The target is thymidylate synthase ThyX.

Target sequence: MEIEILRFPTDVDWARCLFLARVTQGKDGMITPSEEWKRKIISAEHSPIRTLMYTIAMWQIPYFASVHFVRHKFGVEHYVKSQRVNPNRGEDRQDSPVNHVMDLNAQALINISRKRLCYKADPKTREIMEEIASEILKVNPVMHDFMVPDCVYRGACHEFQSCGYFEKRTQ

Starting minibinder sequence: MKKLTFKEKIEYLKKLRAITLEDYKKEKDKSKKRALAWIFASFAVVAFIDPDFDYNAPEWKKSKKEALEIFEKEKKK

Co-folded model of the target and the binder:
């Protein structure tokens, strides 16, 4: 298994994001935002972050983990090879390796992180998401800071069935 | 839920990190142990995503570095 970040936001992309955020306030000009501003707009989940694009390749991951990622539909396009080696035999192997590419915006990356870094997430899918976060750290440390489980993100578990981690530990 | 000051968030973070670190030390399952290392690292980053959180504070940067070192150690196992 190998994770590769094929695309990530540049200074020009961040400047455009800041400009778009300021247009709604009647302000103008394109400037490169500070790290503090970048963290603020991501933390607020302001809509211009949807213009910040990533392309993430997941080389040779288990098919069942690929299926978990494809369930995320908002702000993400999925490109995955069929895992069936011999369709005439009807074989379908859940652990068969596939190549899966996600082309997604920053909001989608945050949303996927919230679900797939959770302690109750499938262990292999969570491990893949942890590798994605490690690679994002190398190219975009600001975004890495927001790749956290939902319970950490919100300070409480909002899953239908909580793993109880915060409840058991904060009582 | 009351809005916590930065200092109160740091103290809450320290408490959760200490608890998570103890769970990490006790955990025998490799996958669960790695997940606890990530949760531990996540607490060093931001508790309860907050626009007013001081991401430039030296104590946060130090805490982030320490947590990432623990996670990287688990990845190598």
């Amino acid at each position: 298994m190998e994770i590769e970040i094929l695309r990530f936001p540049t200074d020009v992309d961040w400047a455009r994001c800041l400009f778009l955020a300021r247009v709604t306030q009647g302000k103008d000009g394109m400037i490169t935002p500070s790290e503090e501003w970048k963290r603020k707009i991501i933390s607020a989940e302001h809509s211009p972050i949807r213009t910040l694009m990533y392309t993430i390749a997941m080389w040779q991951i288990p098919y069942f983990a690929s299926v978990h990622f494809v369930r995320h539909k908002f702000g993400v396009e999925h490109y995955v090879k069929s895992q069936r080696v011999n369709p005439n035999r009807g074989e379908d192997r859940q652990d068969s390796p596939v190549n899966h590419v996600m082309d997604l915006n920053a909001q989608a990356l945050i949303n996927i992180s919230r679900k797939r870094l959770c302690y109750k997430a499938d262990p292999k899918t969570r491990e893949i998401m942890e590798e994605i976060a490690s690679e994002i750290l190398k190219v975009n440390p600001v975004m890495h800071d927001f790749m956290v489980p939902d319970c950490v993100y919100r300070g409480a578990c909002h899953e239908f069935q909580s793993c109880g981690y915060f409840e058991k530990r904060t009582q | 839920m009351k809005k916590l000051t930065f200092k109160e968030k740091i103290e809450y973070l320290k408490k959760l990190r200490a608890i998570t670190l103890e769970d990490y030390k006790k955990e025998k399952d490799k996958s669960k142990k790695r997940a606890l290392a990530w949760i531990f690292a996540s607490f060093a980053v931001v508790a309860f995503i907050d626009p007013d959180f001081d991401y430039n504070a030296p104590e946060w940067k130090k805490s982030k570095k320490e947590a990432l070192e623990i996670f990287e150690k688990e990845k190598k196992k």

All structures and binding outcomes described here come from computational prediction, not from measurement.

The K64I design is compared with the starting sequence, our current lead, and is predicted to bind worse. Lys64, in the binder's third helix, forms a salt bridge with target Asp145, though it also lies near the like-charged target Arg39. Isoleucine cannot make that bridge, and the design finds no reliable placement, which suggests that the attraction outweighs the repulsion. Lysine stays.

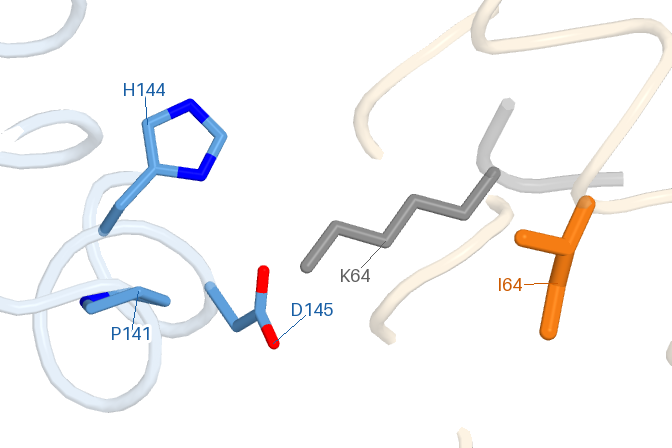
K64I near target Pro141, His144 and Asp145, with the old side chain gray, the new one orange and target residues blue. In every panel, a dashed line is a polar contact in that particular model; the text goes by what most predictions agree on, which may be fewer bonds.

Mutation V45S leaves predicted binding about unchanged. In the binder's second helix, serine rests against target Asp145 just as valine does, while binder Ser31 loses a backbone hydrogen bond to target Arg126. The mutation is not adopted.

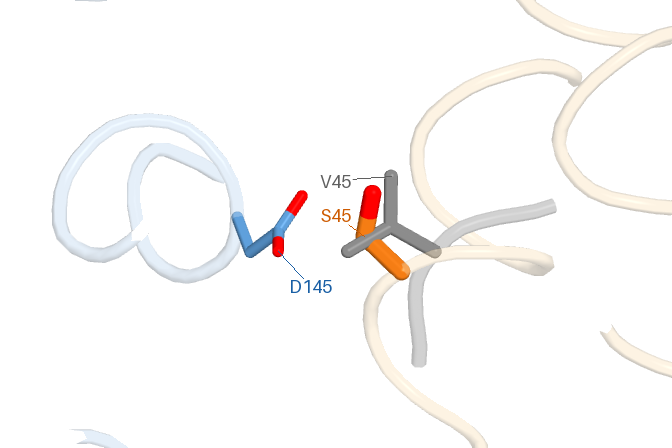
V45S beside target Asp145.

The modelled interaction with the target is essentially unaffected by F71Y. This third-helix ring still lies against target Glu130, and its new hydroxyl adds a hydrogen bond to it. An extra bond need not help, perhaps because water satisfies these groups equally well. Phenylalanine is retained.

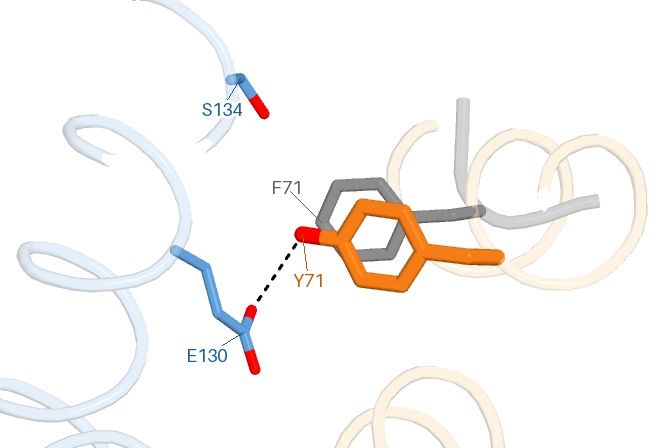
F71Y with target Glu130 and Ser134.

For D50S, predicted binding holds steady. Asp50, in a binder loop, only grazes target Ser43, and serine makes no lasting contact, so little seems to be at stake. The current lead stands.

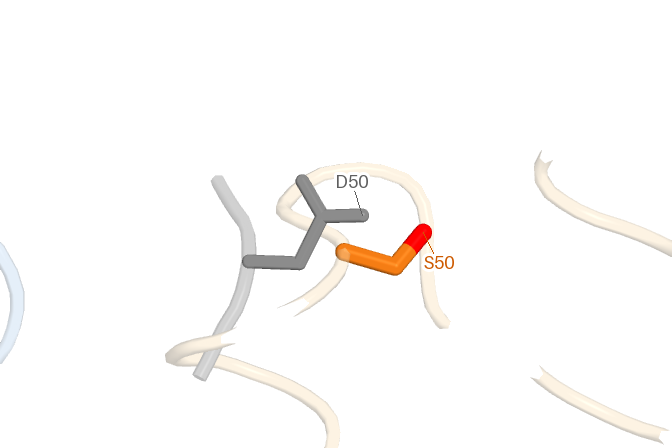
D50S, with the old binder overlaid on the new pose and no target residue close enough to draw.

Set against the current lead, F43P is predicted to bind worse. Binder Phe43 covers target Val152 and Phe166 from the second helix, whereas the proline design has no dependable pose. Proline lacks the backbone NH that a helix needs and probably distorts this one. It is discarded.

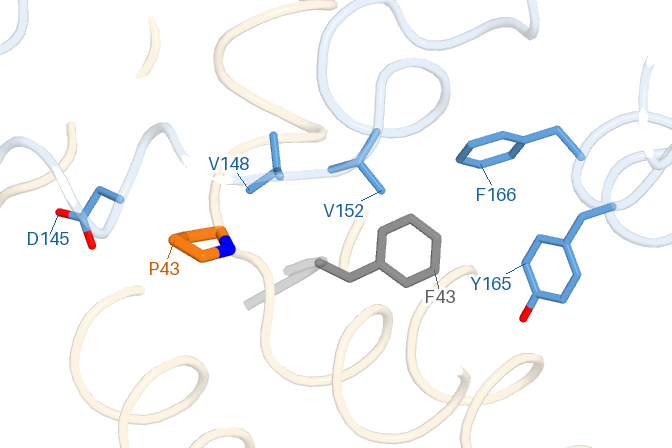
F43P, overlaid on the earlier pose, with target Val148, Val152 and Phe166.

With Y12R+W38R+V45S, predicted binding improves. In the binder's first helix, Tyr12 only brushes target Thr170, while Arg12 lies against it and forms a hydrogen bond. In the second, Trp38 gives up its packing with target Leu117, Glu130, Ala133 and His144, and Arg38 bonds to the backbone of target Met147. Ser45 now bonds to the backbone of target Asp145.

V45S alone was neutral, which points toward the arginines or a joint effect, but their contributions cannot be separated. All three mutations enter the current lead.

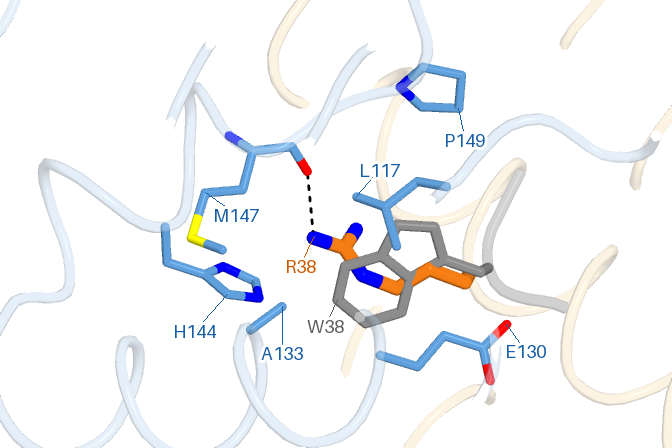
W38R among target Leu117, Glu130, Ala133, His144 and Met147.

The modelled interaction benefits from A41V. Ala41, in the binder's second helix, has no consistent contact, and valine just reaches target His144. Elsewhere, binder Met1 meets target His158 and binder Ala47 meets target Phe146. The larger side chain may subtly reseat the helix, since its own contact explains little. Val41 is carried forward.

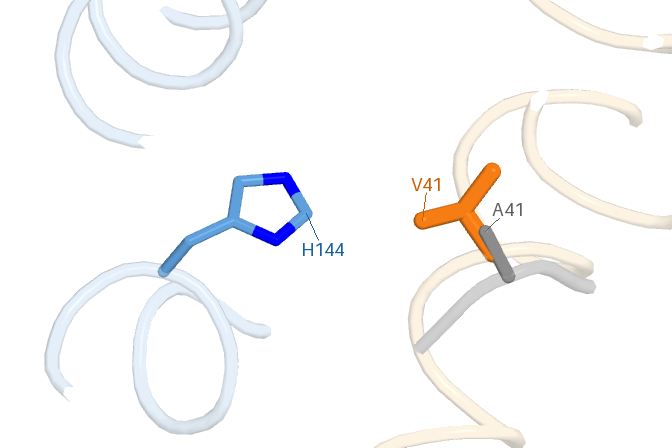
A41V beside target His144.

For L4K+R34Q+F48W, predicted binding is lower. Lysine loses the faint contact that Leu4, near the binder's N-terminus, has with target Gly155 and Ala156. Glutamine gives up the salt bridges from binder Arg34 to target Glu130 and Glu131. Binder Phe48 lies against target Val152 and Tyr153, while tryptophan bonds to the Val152 backbone and spreads over Tyr153, Gly155 and Phe166.

The binder shifts, and its Arg38 loses the bond to target Met147. The missing charge at position 34 is a plausible cause, but no mutation is isolated, and none is kept.

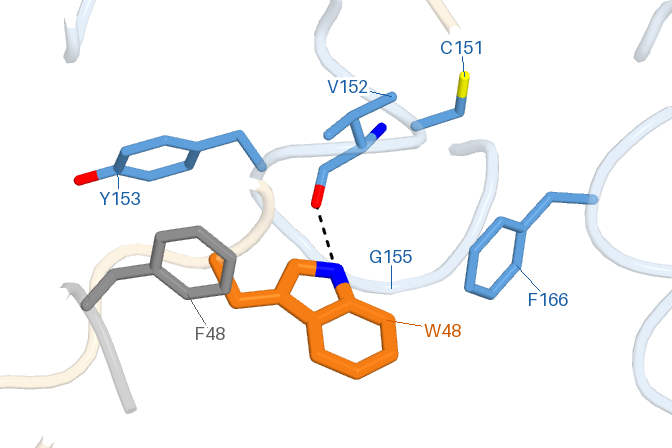
F48W with target Val152, Tyr153, Gly155 and Phe166, the old binder overlaid on the new pose.

The L4F design is judged equivalent to the current lead in predicted binding. Like leucine, phenylalanine only skims target Ala156, so this binder loop position appears too peripheral to reward a larger side chain. Leucine remains.

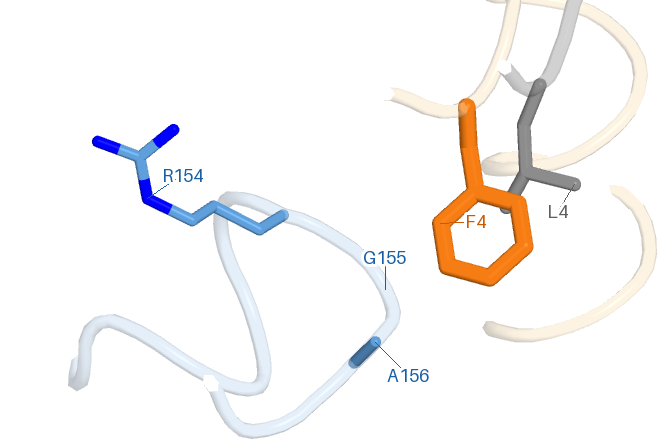
L4F near target Gly155 and Ala156, the old binder overlaid on the new pose.

Mutation A35R greatly weakens predicted binding. Ala35, in the binder's second helix, fits against target Tyr119 and Arg126. With arginine, no credible pose emerges, probably because a long, positive side chain crowds a tight spot beside another positive charge. Alanine stays.

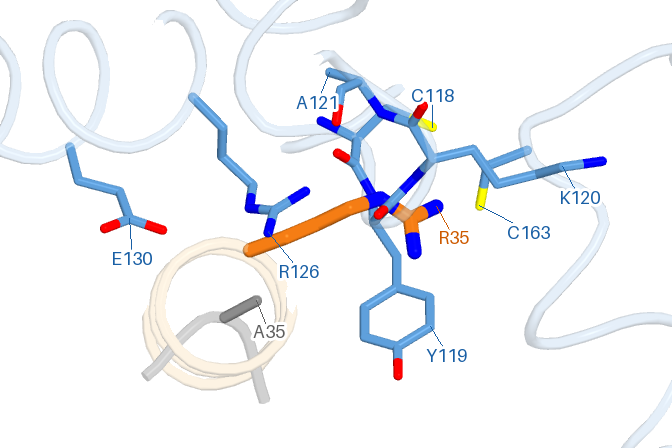
A35R, overlaid on the earlier pose, with target Tyr119, Arg126 and Glu130.

The modelled interaction suffers with R34Y. Tyrosine touches target Glu130 but cannot replace the salt bridges to Glu130 and Glu131. The binder moves, and its Ile39 leaves target Tyr119. Both uncharged replacements at this second-helix position come with a shifted pose, suggesting that Arg34 anchors the helix. It is retained.

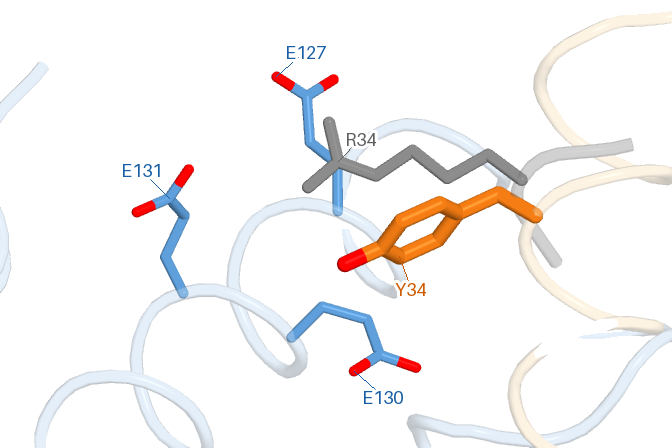
R34Y facing target Glu127, Glu130 and Glu131.

For L16I+F71A, predicted binding is far lower. In the current lead, binder Leu16 contacts target Phe166 and Thr170, and binder Phe71 contacts target Glu130. The double mutant has no trustworthy pose. Isoleucine only reshapes a side chain whereas alanine removes a whole ring, making F71A the likelier cause, though this design cannot settle it. Both are dropped.

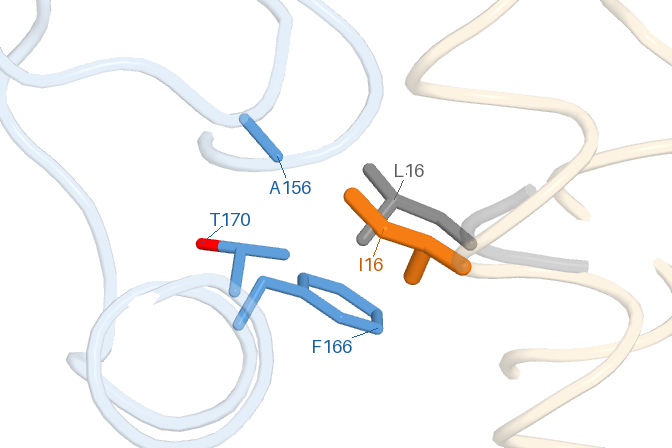
L16I with target Ala156, Phe166 and Thr170.

Compared with the current lead, I19F+V41T+F48I is predicted to bind much worse. Phe19, in the binder's first helix, keeps isoleucine's contact with target Arg169. Thr41 loses valine's light touch on target His144, and Ile48 contacts target Phe146 and Tyr153 rather than Val152 and Tyr153. These modest changes do not readily explain so large a drop, and the set is rejected.

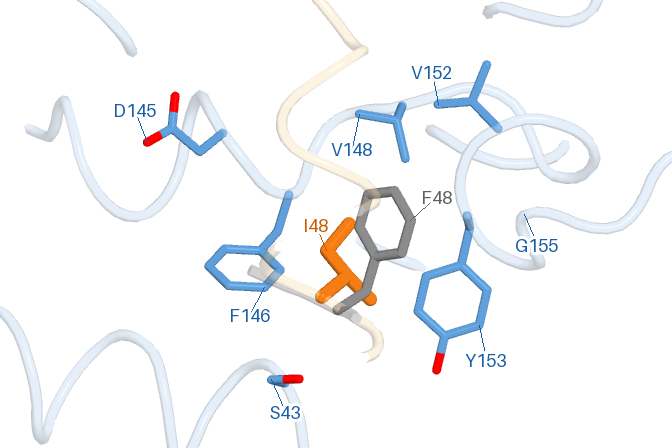
F48I among target Phe146, Val148, Val152 and Tyr153.

With F43I+V46M, both in the binder's second helix, predicted binding improves. Ile43 keeps phenylalanine's contact with target Val152 but not with Phe166. Val46 has no regular partner, whereas the longer, flexible methionine reaches target Val148, Val152 and Tyr153. Covering this hydrophobic patch may outweigh losses such as the bond from binder Ser45 to target Asp145, although neither mutation is tested alone. The pair joins the current lead.

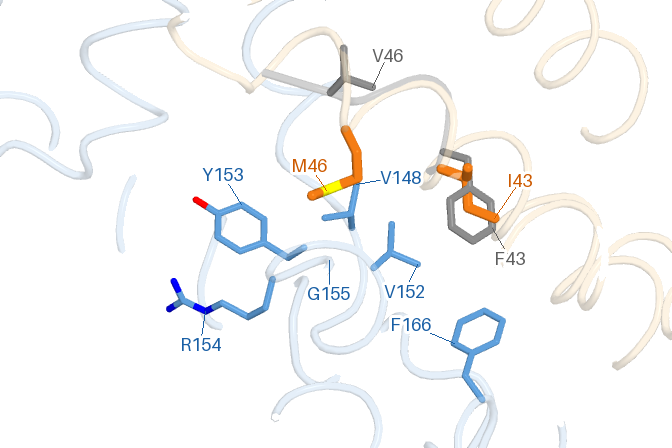
F43I+V46M with target Val148, Val152, Tyr153 and Phe166.

The modelled interaction benefits from L16I on its own. In the binder's first helix, leucine now touches only target Phe166, while isoleucine also reaches Val152, perhaps because its branching suits the same hydrophobic patch. This adds to the suspicion of F71A in the earlier pair, although the surrounding sequence has changed. Ile16 is kept.

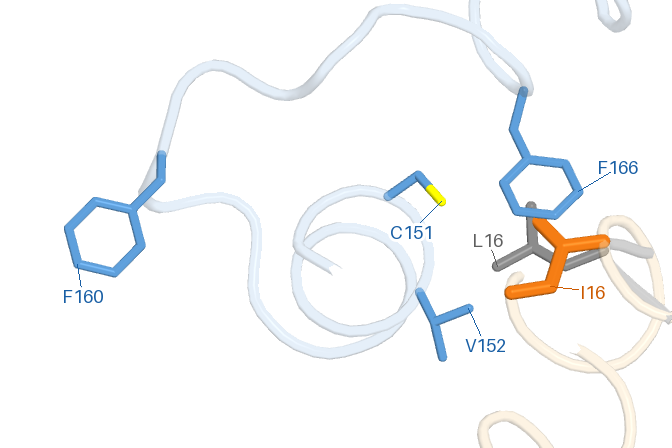
L16I with target Cys151, Val152, Phe160 and Phe166.

For F6L, predicted binding is higher. Neither side chain at this first-helix position touches the target consistently, so any effect is presumably indirect. Binder Leu36, Ser42 and Ile43 gain contacts with target Tyr165, Pro149 and Phe166, respectively, while binder Lys9 and Ala35 lose theirs with target Ala156 and Arg126. Leu6 is adopted.

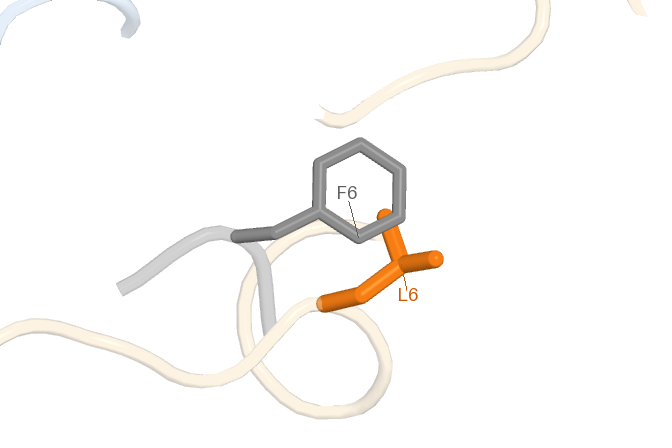
F6L, with no target residue close enough to draw.

The best design overall carries F6L+Y12R+L16I+W38R+A41V+F43I+V45S+V46M and is predicted to bind far better than the starting minibinder.

Final sequence: MKKLTLKEKIERLKKIRAITLEDYKKEKDKSKKRALARIFVSIASMAFIDPDFDYNAPEWKKSKKEALEIFEKEKKK

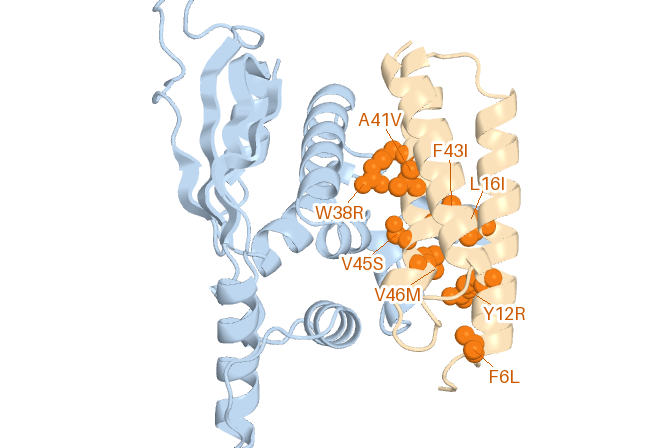
The final complex, with the target pale blue, the binder pale orange and the mutated side chains as orange spheres.

For this target, the predictions favor a hydrophobic center flanked by complementary charges. Aliphatic side chains, the binder's Ile16, Ile43, Met46 and Ile49, cover the patch around target Val148, Val152 and Phe166. Binder Ala35 and Ile39 lie against target Tyr119, and an aromatic ring at binder position 71 rests on target Glu130.

Positive charge appears to suit binder position 34, facing target Glu130 and Glu131, and position 64, facing target Asp145. Binder Arg38 supplies a hydrogen bond to the backbone of target Met147. Binder Asp23 and Lys75 pair with target Arg169 and Glu131, though neither was varied.

The predictions argue against removing the charge at binder position 34 or 64, putting a large positive side chain at 35, introducing proline at 43 and, less certainly, stripping the ring from 71.